# Side-chain replacements in a minibinder against a flavodoxin-like protein

The target was a flavodoxin-like domain-containing protein from Euryarchaeota. Its binding site spanned a strand, neighboring helices and the adjoining loops.

Target sequence: MKALVIYYSRDGHTRRVAEAISDKLACDKEEIVDTQRRSGPIGFLRSGFQVKRKSMTTLKAIESDLPVYDLVIIGTPVWAGTVSVPVRTFLHEHKELLKEVAFFSTHGGDSTQNEFIEMEAICGKEPVAIMSVTSKEAEGEEYLNSVQQFARGLKSRT

Starting minibinder, 91 residues: DQTWVRIRLARKGRQLVMYMREHNGNPEPLGLAPVDAPADAAADSPSLSITASASGGRRLSPEEALERLRRVWPRLSPEQRRLILDFVREQ

Computed backbone of the complex, before any changes:
């Protein structure tokens, strides 16, 4: 089984989790690059507004050849209780090229988490596995147990 | 150790999907929404069906799926409960 971990990360938490997944599965990884500015107060307001409106953004072209992967593992930070705008855009633009999918997210511990249901709705595919990690867990080492469990579940499918 | 569960209610070409997370037997809802149904016999049936899967892709029995739904029910919002009840009660 050939897998790809593809993710967007604003503050590095999702990247840390993505790297751990890629290491455990010994698989390829790619960071989604958003061309819109997200830093500072203006970037924060733009992100919140775009999430509320379910807006899209402009991404740097994806370098990985998506159809060659049997499994694409998609990671997102949670923005305003749902999937980030860059990951929403990625899923919308590439859903026809994806075979099996798995999802993971990082979040600040807020109660609302609609990212997985929204990601499934966008791509029209049931994920084979999901994982949710808090930003605090990603700052320490607690998330590594969750990553190991997630990776084992994915490997057992082959 | 977290376990996730996906529950699907389906009938008449429609489906309602719920995600939840379980930690030490304590369920937490992660989302509930209508999702475009793939073409399959369960979605096309006039009869209500329930299916579920858990961590590692394990399929749950209808009884196991109902038990998870019962356990998470107190944690659902009134709007979420209404969505499920409306889906179940449709002709």
């Amino acid at each position: 089984m050939k897998a790809l971990v593809i993710y967007y990360s604003r503050d590095g938490h999702t990247r840390r989790v993505a790297e751990a997944i890629s290491d455990k599965l010994a698989c390829d990884k790619e960071e989604i690059v958003d061309t819109q500015r997200r830093s500072g107060p203006i970037g924060f307001l733009r992100s919140g507004f775009q999430v509320k409106r379910k807006s899209m953004t402009t991404l740097k072209a994806i370098e990985s050849d998506l159809p060659v992967y049997d499994l694409v593992i998609i990671g997102t930070p949670v923005w305003a209780g749902t999937v980030s705008v860059p990951v929403r855009t990625f899923l919308h633009e590439h859903k026809e090229l994806l075979k099996e999918v798995a999802f993971f997210s990082t979040h600040g511990g807020d109660s609302t988490q609609n990212e997985f249901i929204e990601m499934e709705a966008i791509c029209g595919k049931e994920p084979v596995a999901i994982m949710s990690v808090t930003s605090k867990e990603a700052e320490g080492e607690e998330y590594l147990n969750s990553v190991q469990q997630f990776a084992r579940g994915l490997k057992s499918r082959t | 150790d977290q376990t996730w569960v996906r529950i699907r209610l389906a009938r008449k070409g429609r489906q309602l999907v719920m995600y939840m997370r379980e930690h030490n037997g304590n369920p937490e809802p992660l989302g509930l929404a209508p999702v475009d149904a793939p073409a399959d016999a369960a979605a096309d049936s006039p009869s209500l069906s329930i299916t579920a899967s858990a961590s590692g892709g394990r399929r749950l029995s209808p009884e196991e799926a109902l038990e998870r739904l019962r356990r998470v029910w107190p944690r659902l919002s009134p709007e979420q409960r209404r969505l499920i009840l409306d889906f179940v009660r449709e002709q």

The site combined a hydrophobic patch (Phe116, Ile117, Pro127 and Ile130) with an acidic pair (Glu120 and Glu126). In the starting binder, Val17, Tyr19, Leu30, Ala33 and Val35 covered the patch, and Trp4 lay across target Val128, Ala129 and Ile130. Binder Arg6 formed salt bridges with both glutamates, and binder Arg59 with Glu126.

All structures and binding outcomes described here were computed, and none was measured. Each variant was built from the best design so far, the current lead, and compared with it.

## The hydrophobic patch and its rim

Carrying L32A/A33V/V35N/S53G, the binder was predicted to interact far more weakly than the starting design. Binder Ala33 in the third strand had rested on target Ile117, and loop residue Val35 on Ile117 and Glu120, while Leu32 and Ser53 had only grazed the target. The variant could not be placed reliably. Crowding at position 33 or lost hydrophobic contact at 35 may have contributed, but no replacement was isolated.

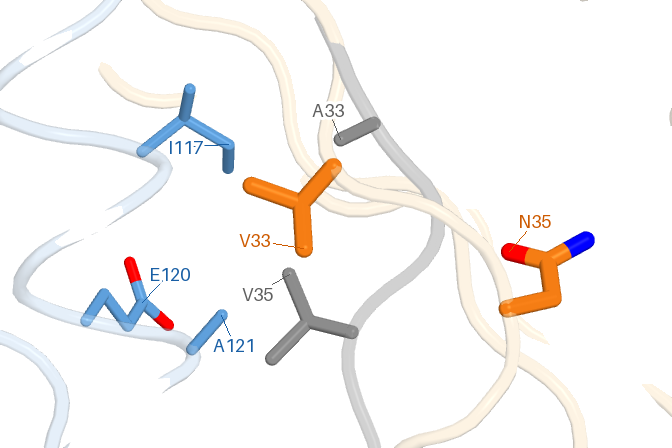
V35N and A33V overlaid on the earlier pose near target Ile117, Glu120 and Ala121, with old side chains gray, new ones orange and target residues blue. These views use one predicted model apiece and draw its polar contacts as dashes; the text counts only contacts that most of the models share.

When L30M was modeled, the complex was stabilized, and this variant became the current lead. In the binder's third strand, Leu30 had contacted target Gln113 and Phe116. Met30 kept Phe116, reached Ile130 and formed a backbone-to-backbone hydrogen bond with Gln113. Backbone hydrogen bonds also appeared from binder Gln2 to target Gln149 and from binder Leu32 to target Asn114. The longer, more flexible methionine probably fitted further into the patch.

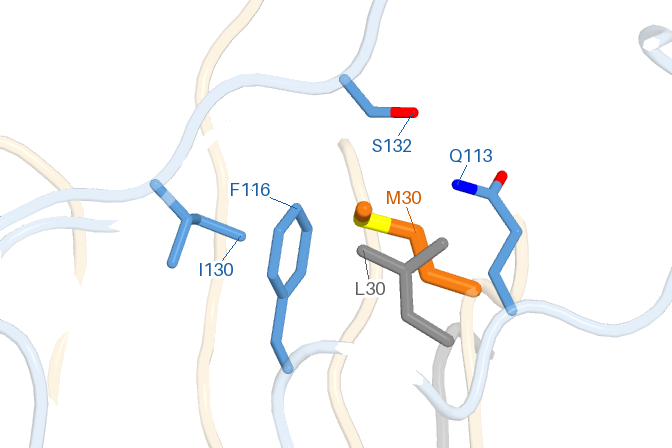
L30M with target Gln113, Phe116, Ile130 and Ser132.

Y19F on the binder lowered predicted binding relative to the current lead. Either ring at this second-strand position lay against target Phe116, Ile117 and Ile130, so the contacts did not explain the cost of removing the hydroxyl.

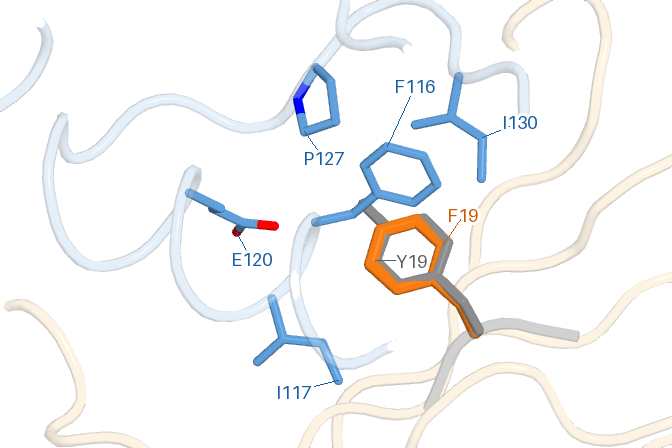
Y19F with target Phe116, Ile117, Glu120, Pro127 and Ile130.

The effect of V35W on modeled target engagement was a large reduction. In the current lead, binder Val35 sat against Ala121 on a target helix, whereas the tryptophan variant had no dependable pose. The indole was probably too bulky for that space.

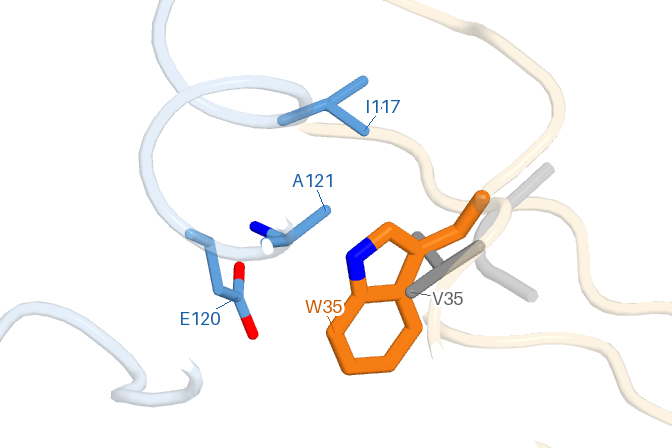
V35W with target Ile117, Glu120 and Ala121.

With A33G, the binder formed a stronger predicted interaction, and the replacement was carried forward alongside L30M. Binder Ala33 had pressed against target Ile117, which glycine hardly reached. However, binder Tyr19 gained contact with target Pro127, and binder Val35 with target Glu120. The backbone hydrogen bond to target Gln113 moved from binder Met30 to Gly31. Removing the methyl group may have let the third strand settle more favorably.

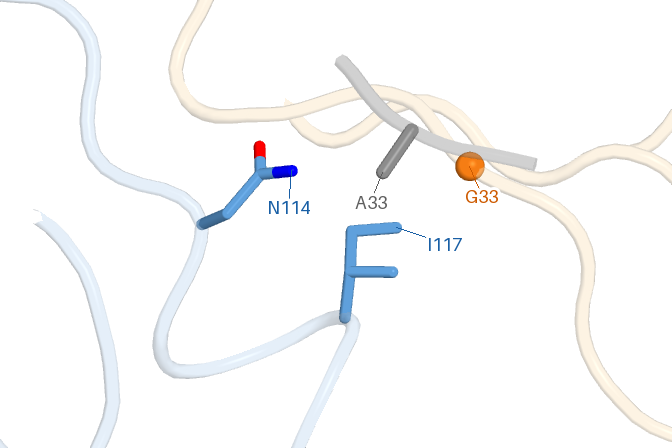
A33G with target Asn114 and Ile117.

When L32V was modeled, the complex was strongly destabilized. This third-strand binder position kept its backbone hydrogen bond to target Asn114, leaving the loss unexplained by the contacts.

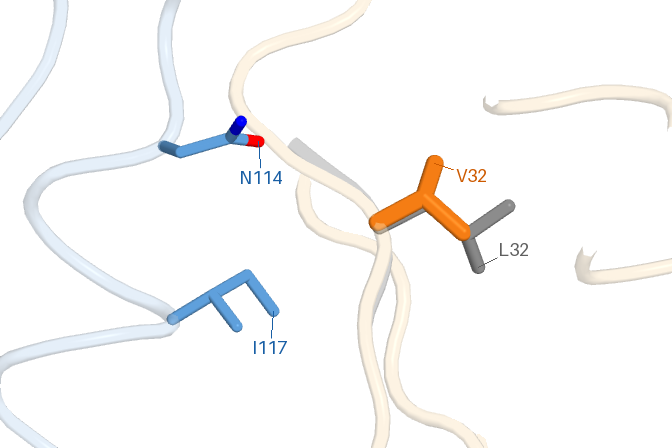
L32V with target Asn114 and Ile117.

Y19F, now made on the lead containing Gly33, brought predicted binding down. Here binder Tyr19 donated a hydrogen bond to target Glu120. Phenylalanine lost that bond while keeping the contacts with target Phe116, Ile117, Pro127 and Ile130. The bond was unlikely to be the whole explanation, because Y19F had also been unfavorable in a lead that lacked it.

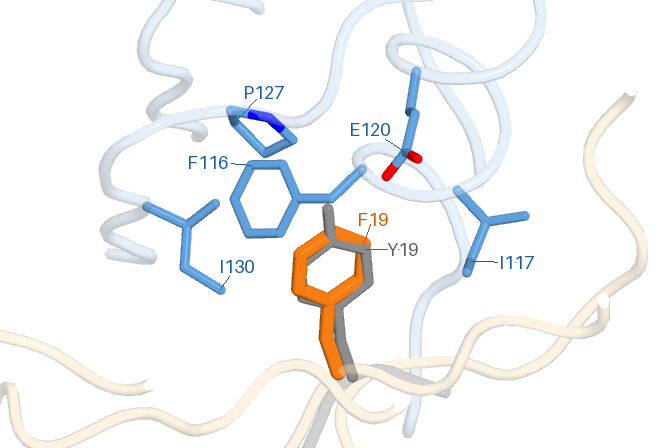
Y19F with target Phe116, Ile117, Glu120, Pro127 and Ile130.

Repeating V35W on this lead sharply reduced computed target engagement. Binder Val35 had now been resting against target Glu120, and again the tryptophan variant could not be positioned with confidence. Gly33 had apparently not made room for a large ring.

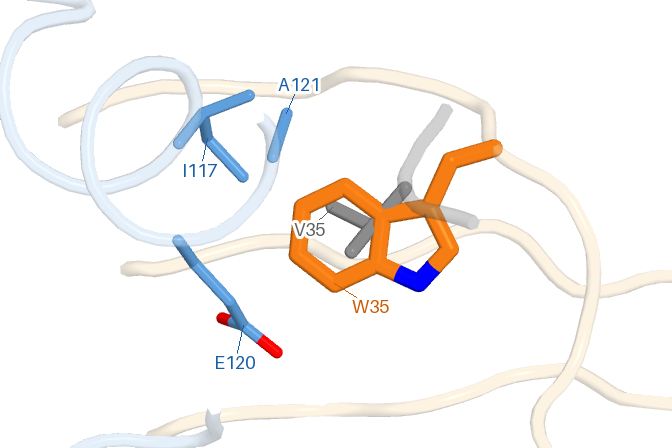
V35W beside target Ile117, Glu120 and Ala121.

## The acidic pair and the binder's sheet

Carrying R6E/P29E/L32E/V35L, the binder had a far weaker predicted interaction than the current lead and no reliable pose. Binder Arg6 had bridged target Glu120 and Glu126, Leu32 had hydrogen-bonded to target Asn114, and Val35 had touched Glu120. Binder Pro29 had made no lasting contact. Adding glutamates near an acidic surface plausibly caused repulsion, although the individual effects could not be separated.

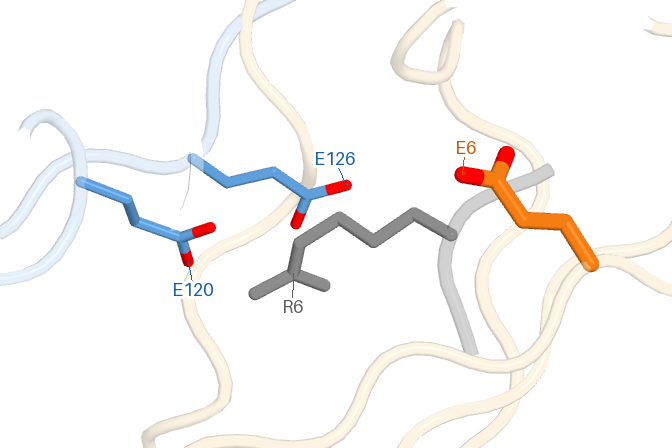
R6E overlaid on the earlier pose, with target Glu120 and Glu126.

When M18L was modeled, the complex was greatly destabilized. Neither residue at this second-strand position made steady contact with the target, and binder Val35 even gained contact with target Ile117. The interface therefore offered no explanation, though methionine may have supported the binder's own fold.

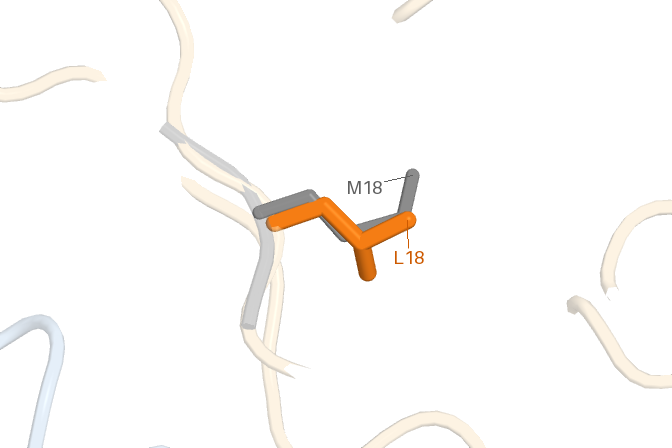
M18L, with no target residue near enough to be drawn.

R6Q on the binder sent predicted binding far below that of the current lead. From the first strand, Arg6 had formed salt bridges with target Glu120 and Glu126, while the glutamine variant had no trustworthy placement. Glutamine can form hydrogen bonds but is shorter and neutral, so this single replacement suggested that arginine's charge and reach mattered.

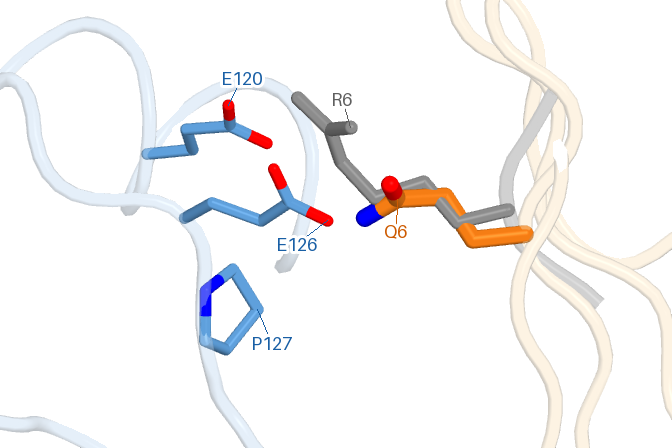
R6Q with target Glu120, Glu126 and Pro127.

The effect of V17R on predicted engagement was a steep decline. Val17, in the binder's second strand, had lain against target Ile117, and no convincing pose emerged with arginine. Despite the nearby glutamates, a long, charged side chain probably suited this hydrophobic contact poorly.

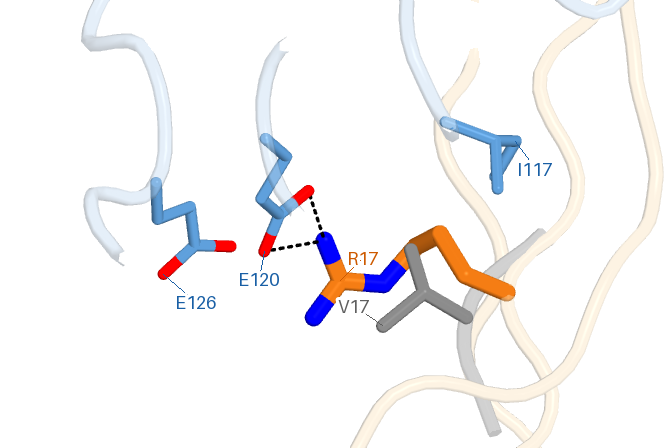
V17R with target Ile117, Glu120 and Glu126.

## The periphery and adjoining strands

With D1F/Q2W/P34I/V35L, the modeled interaction was far weaker than that of the current lead. At the binder's N terminus, Asp1 had brushed target Gln149 and Gln2 had made a backbone hydrogen bond to it. Binder Pro34 had skimmed target Ile117, and Val35 had contacted target Glu120. All four replacements added hydrophobic bulk, but the pose was uncertain and none could be singled out.

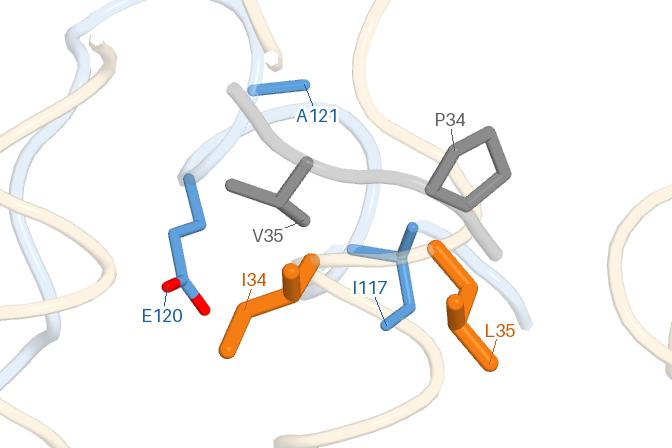
V35L and P34I overlaid on the earlier pose, with target Ile117, Glu120 and Ala121.

When Y19F/P27V/L32V/S53K was modeled, the complex was stabilized, and all four replacements entered the current lead. In the binder's fourth strand, the hydrogen bond from Ser53 to target Glu126 became a salt bridge from Lys53. Binder Phe19 kept its hydrophobic contacts but lost the bond to target Glu120. Binder Val32 retained the backbone bond to target Asn114, and position 27 had no steady target contact before or after.

Y19F and L32V had each been unfavorable alone on the same lead, so their effects were apparently offset or altered in combination. The new salt bridge was a plausible contributor, but neither S53K nor P27V was tested separately.

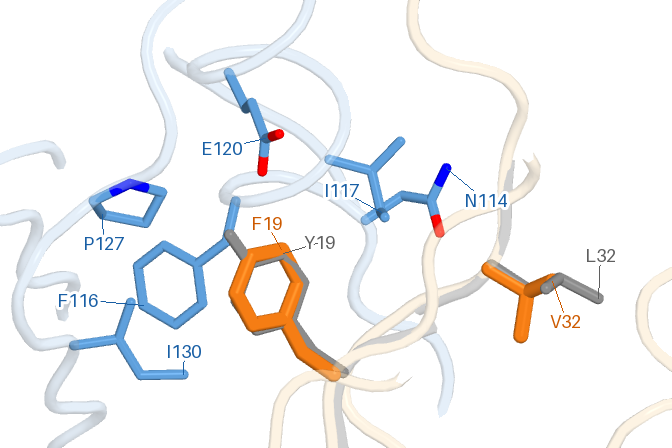
Y19F and L32V with target Asn114, Phe116, Ile117, Glu120, Pro127 and Ile130.

S47R on the binder raised predicted binding and was retained. Neither serine nor arginine at this loop position contacted the target consistently, so direct contacts did not account for the gain. Longer-range attraction to the acidic site was one possibility.

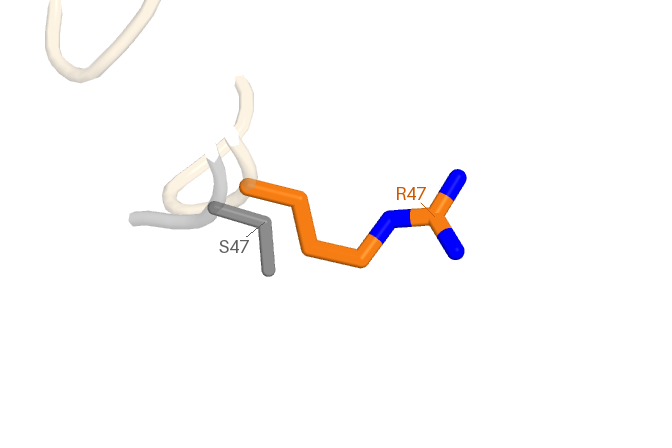
S47R, with no target residue near enough to be drawn.

## The interface as a whole

The best design overall carried Y19F/P27V/L30M/L32V/A33G/S47R/S53K. It was predicted to bind far better than the starting design, through a confidently modeled interface.

Final sequence: DQTWVRIRLARKGRQLVMFMREHNGNVEPMGVGPVDAPADAAADSPRLSITAKASGGRRLSPEEALERLRRVWPRLSPEQRRLILDFVREQ

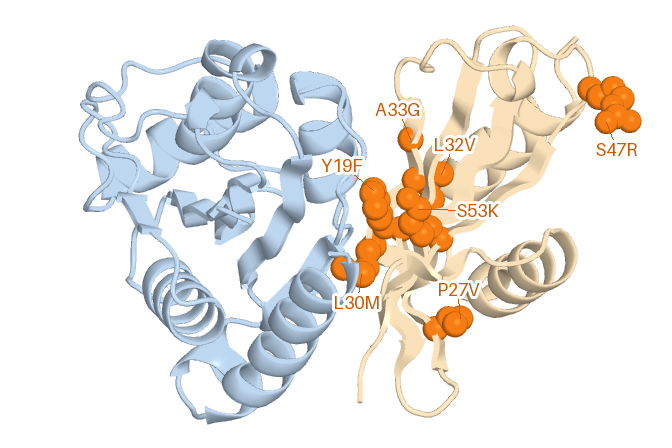
The final complex, with the target pale blue, the binder pale orange and side chains that differ from the start as orange spheres.

The predictions favored a closely fitted hydrophobic face on the binder: Trp4 along target Val128 to Ile130, a compact Val17 on Ile117, an aromatic ring at 19 over the patch, and a flexible Met30 reaching Phe116 and Ile130. Glycine was preferred to alanine at binder position 33, near backbone hydrogen bonds from positions 31 and 32 to target Gln113 and Asn114. They also favored positive charge facing target Glu120 and Glu126, most clearly from binder Arg6 and possibly from Lys53.

The predictions disfavored removing the charge at binder position 6, placing arginine at 17, enlarging Val35 to tryptophan, and exchanging Met18 for leucine. Phe19 and Val32 were favored only in the combination that included Val27 and Lys53, and as single replacements they ranked below tyrosine and leucine.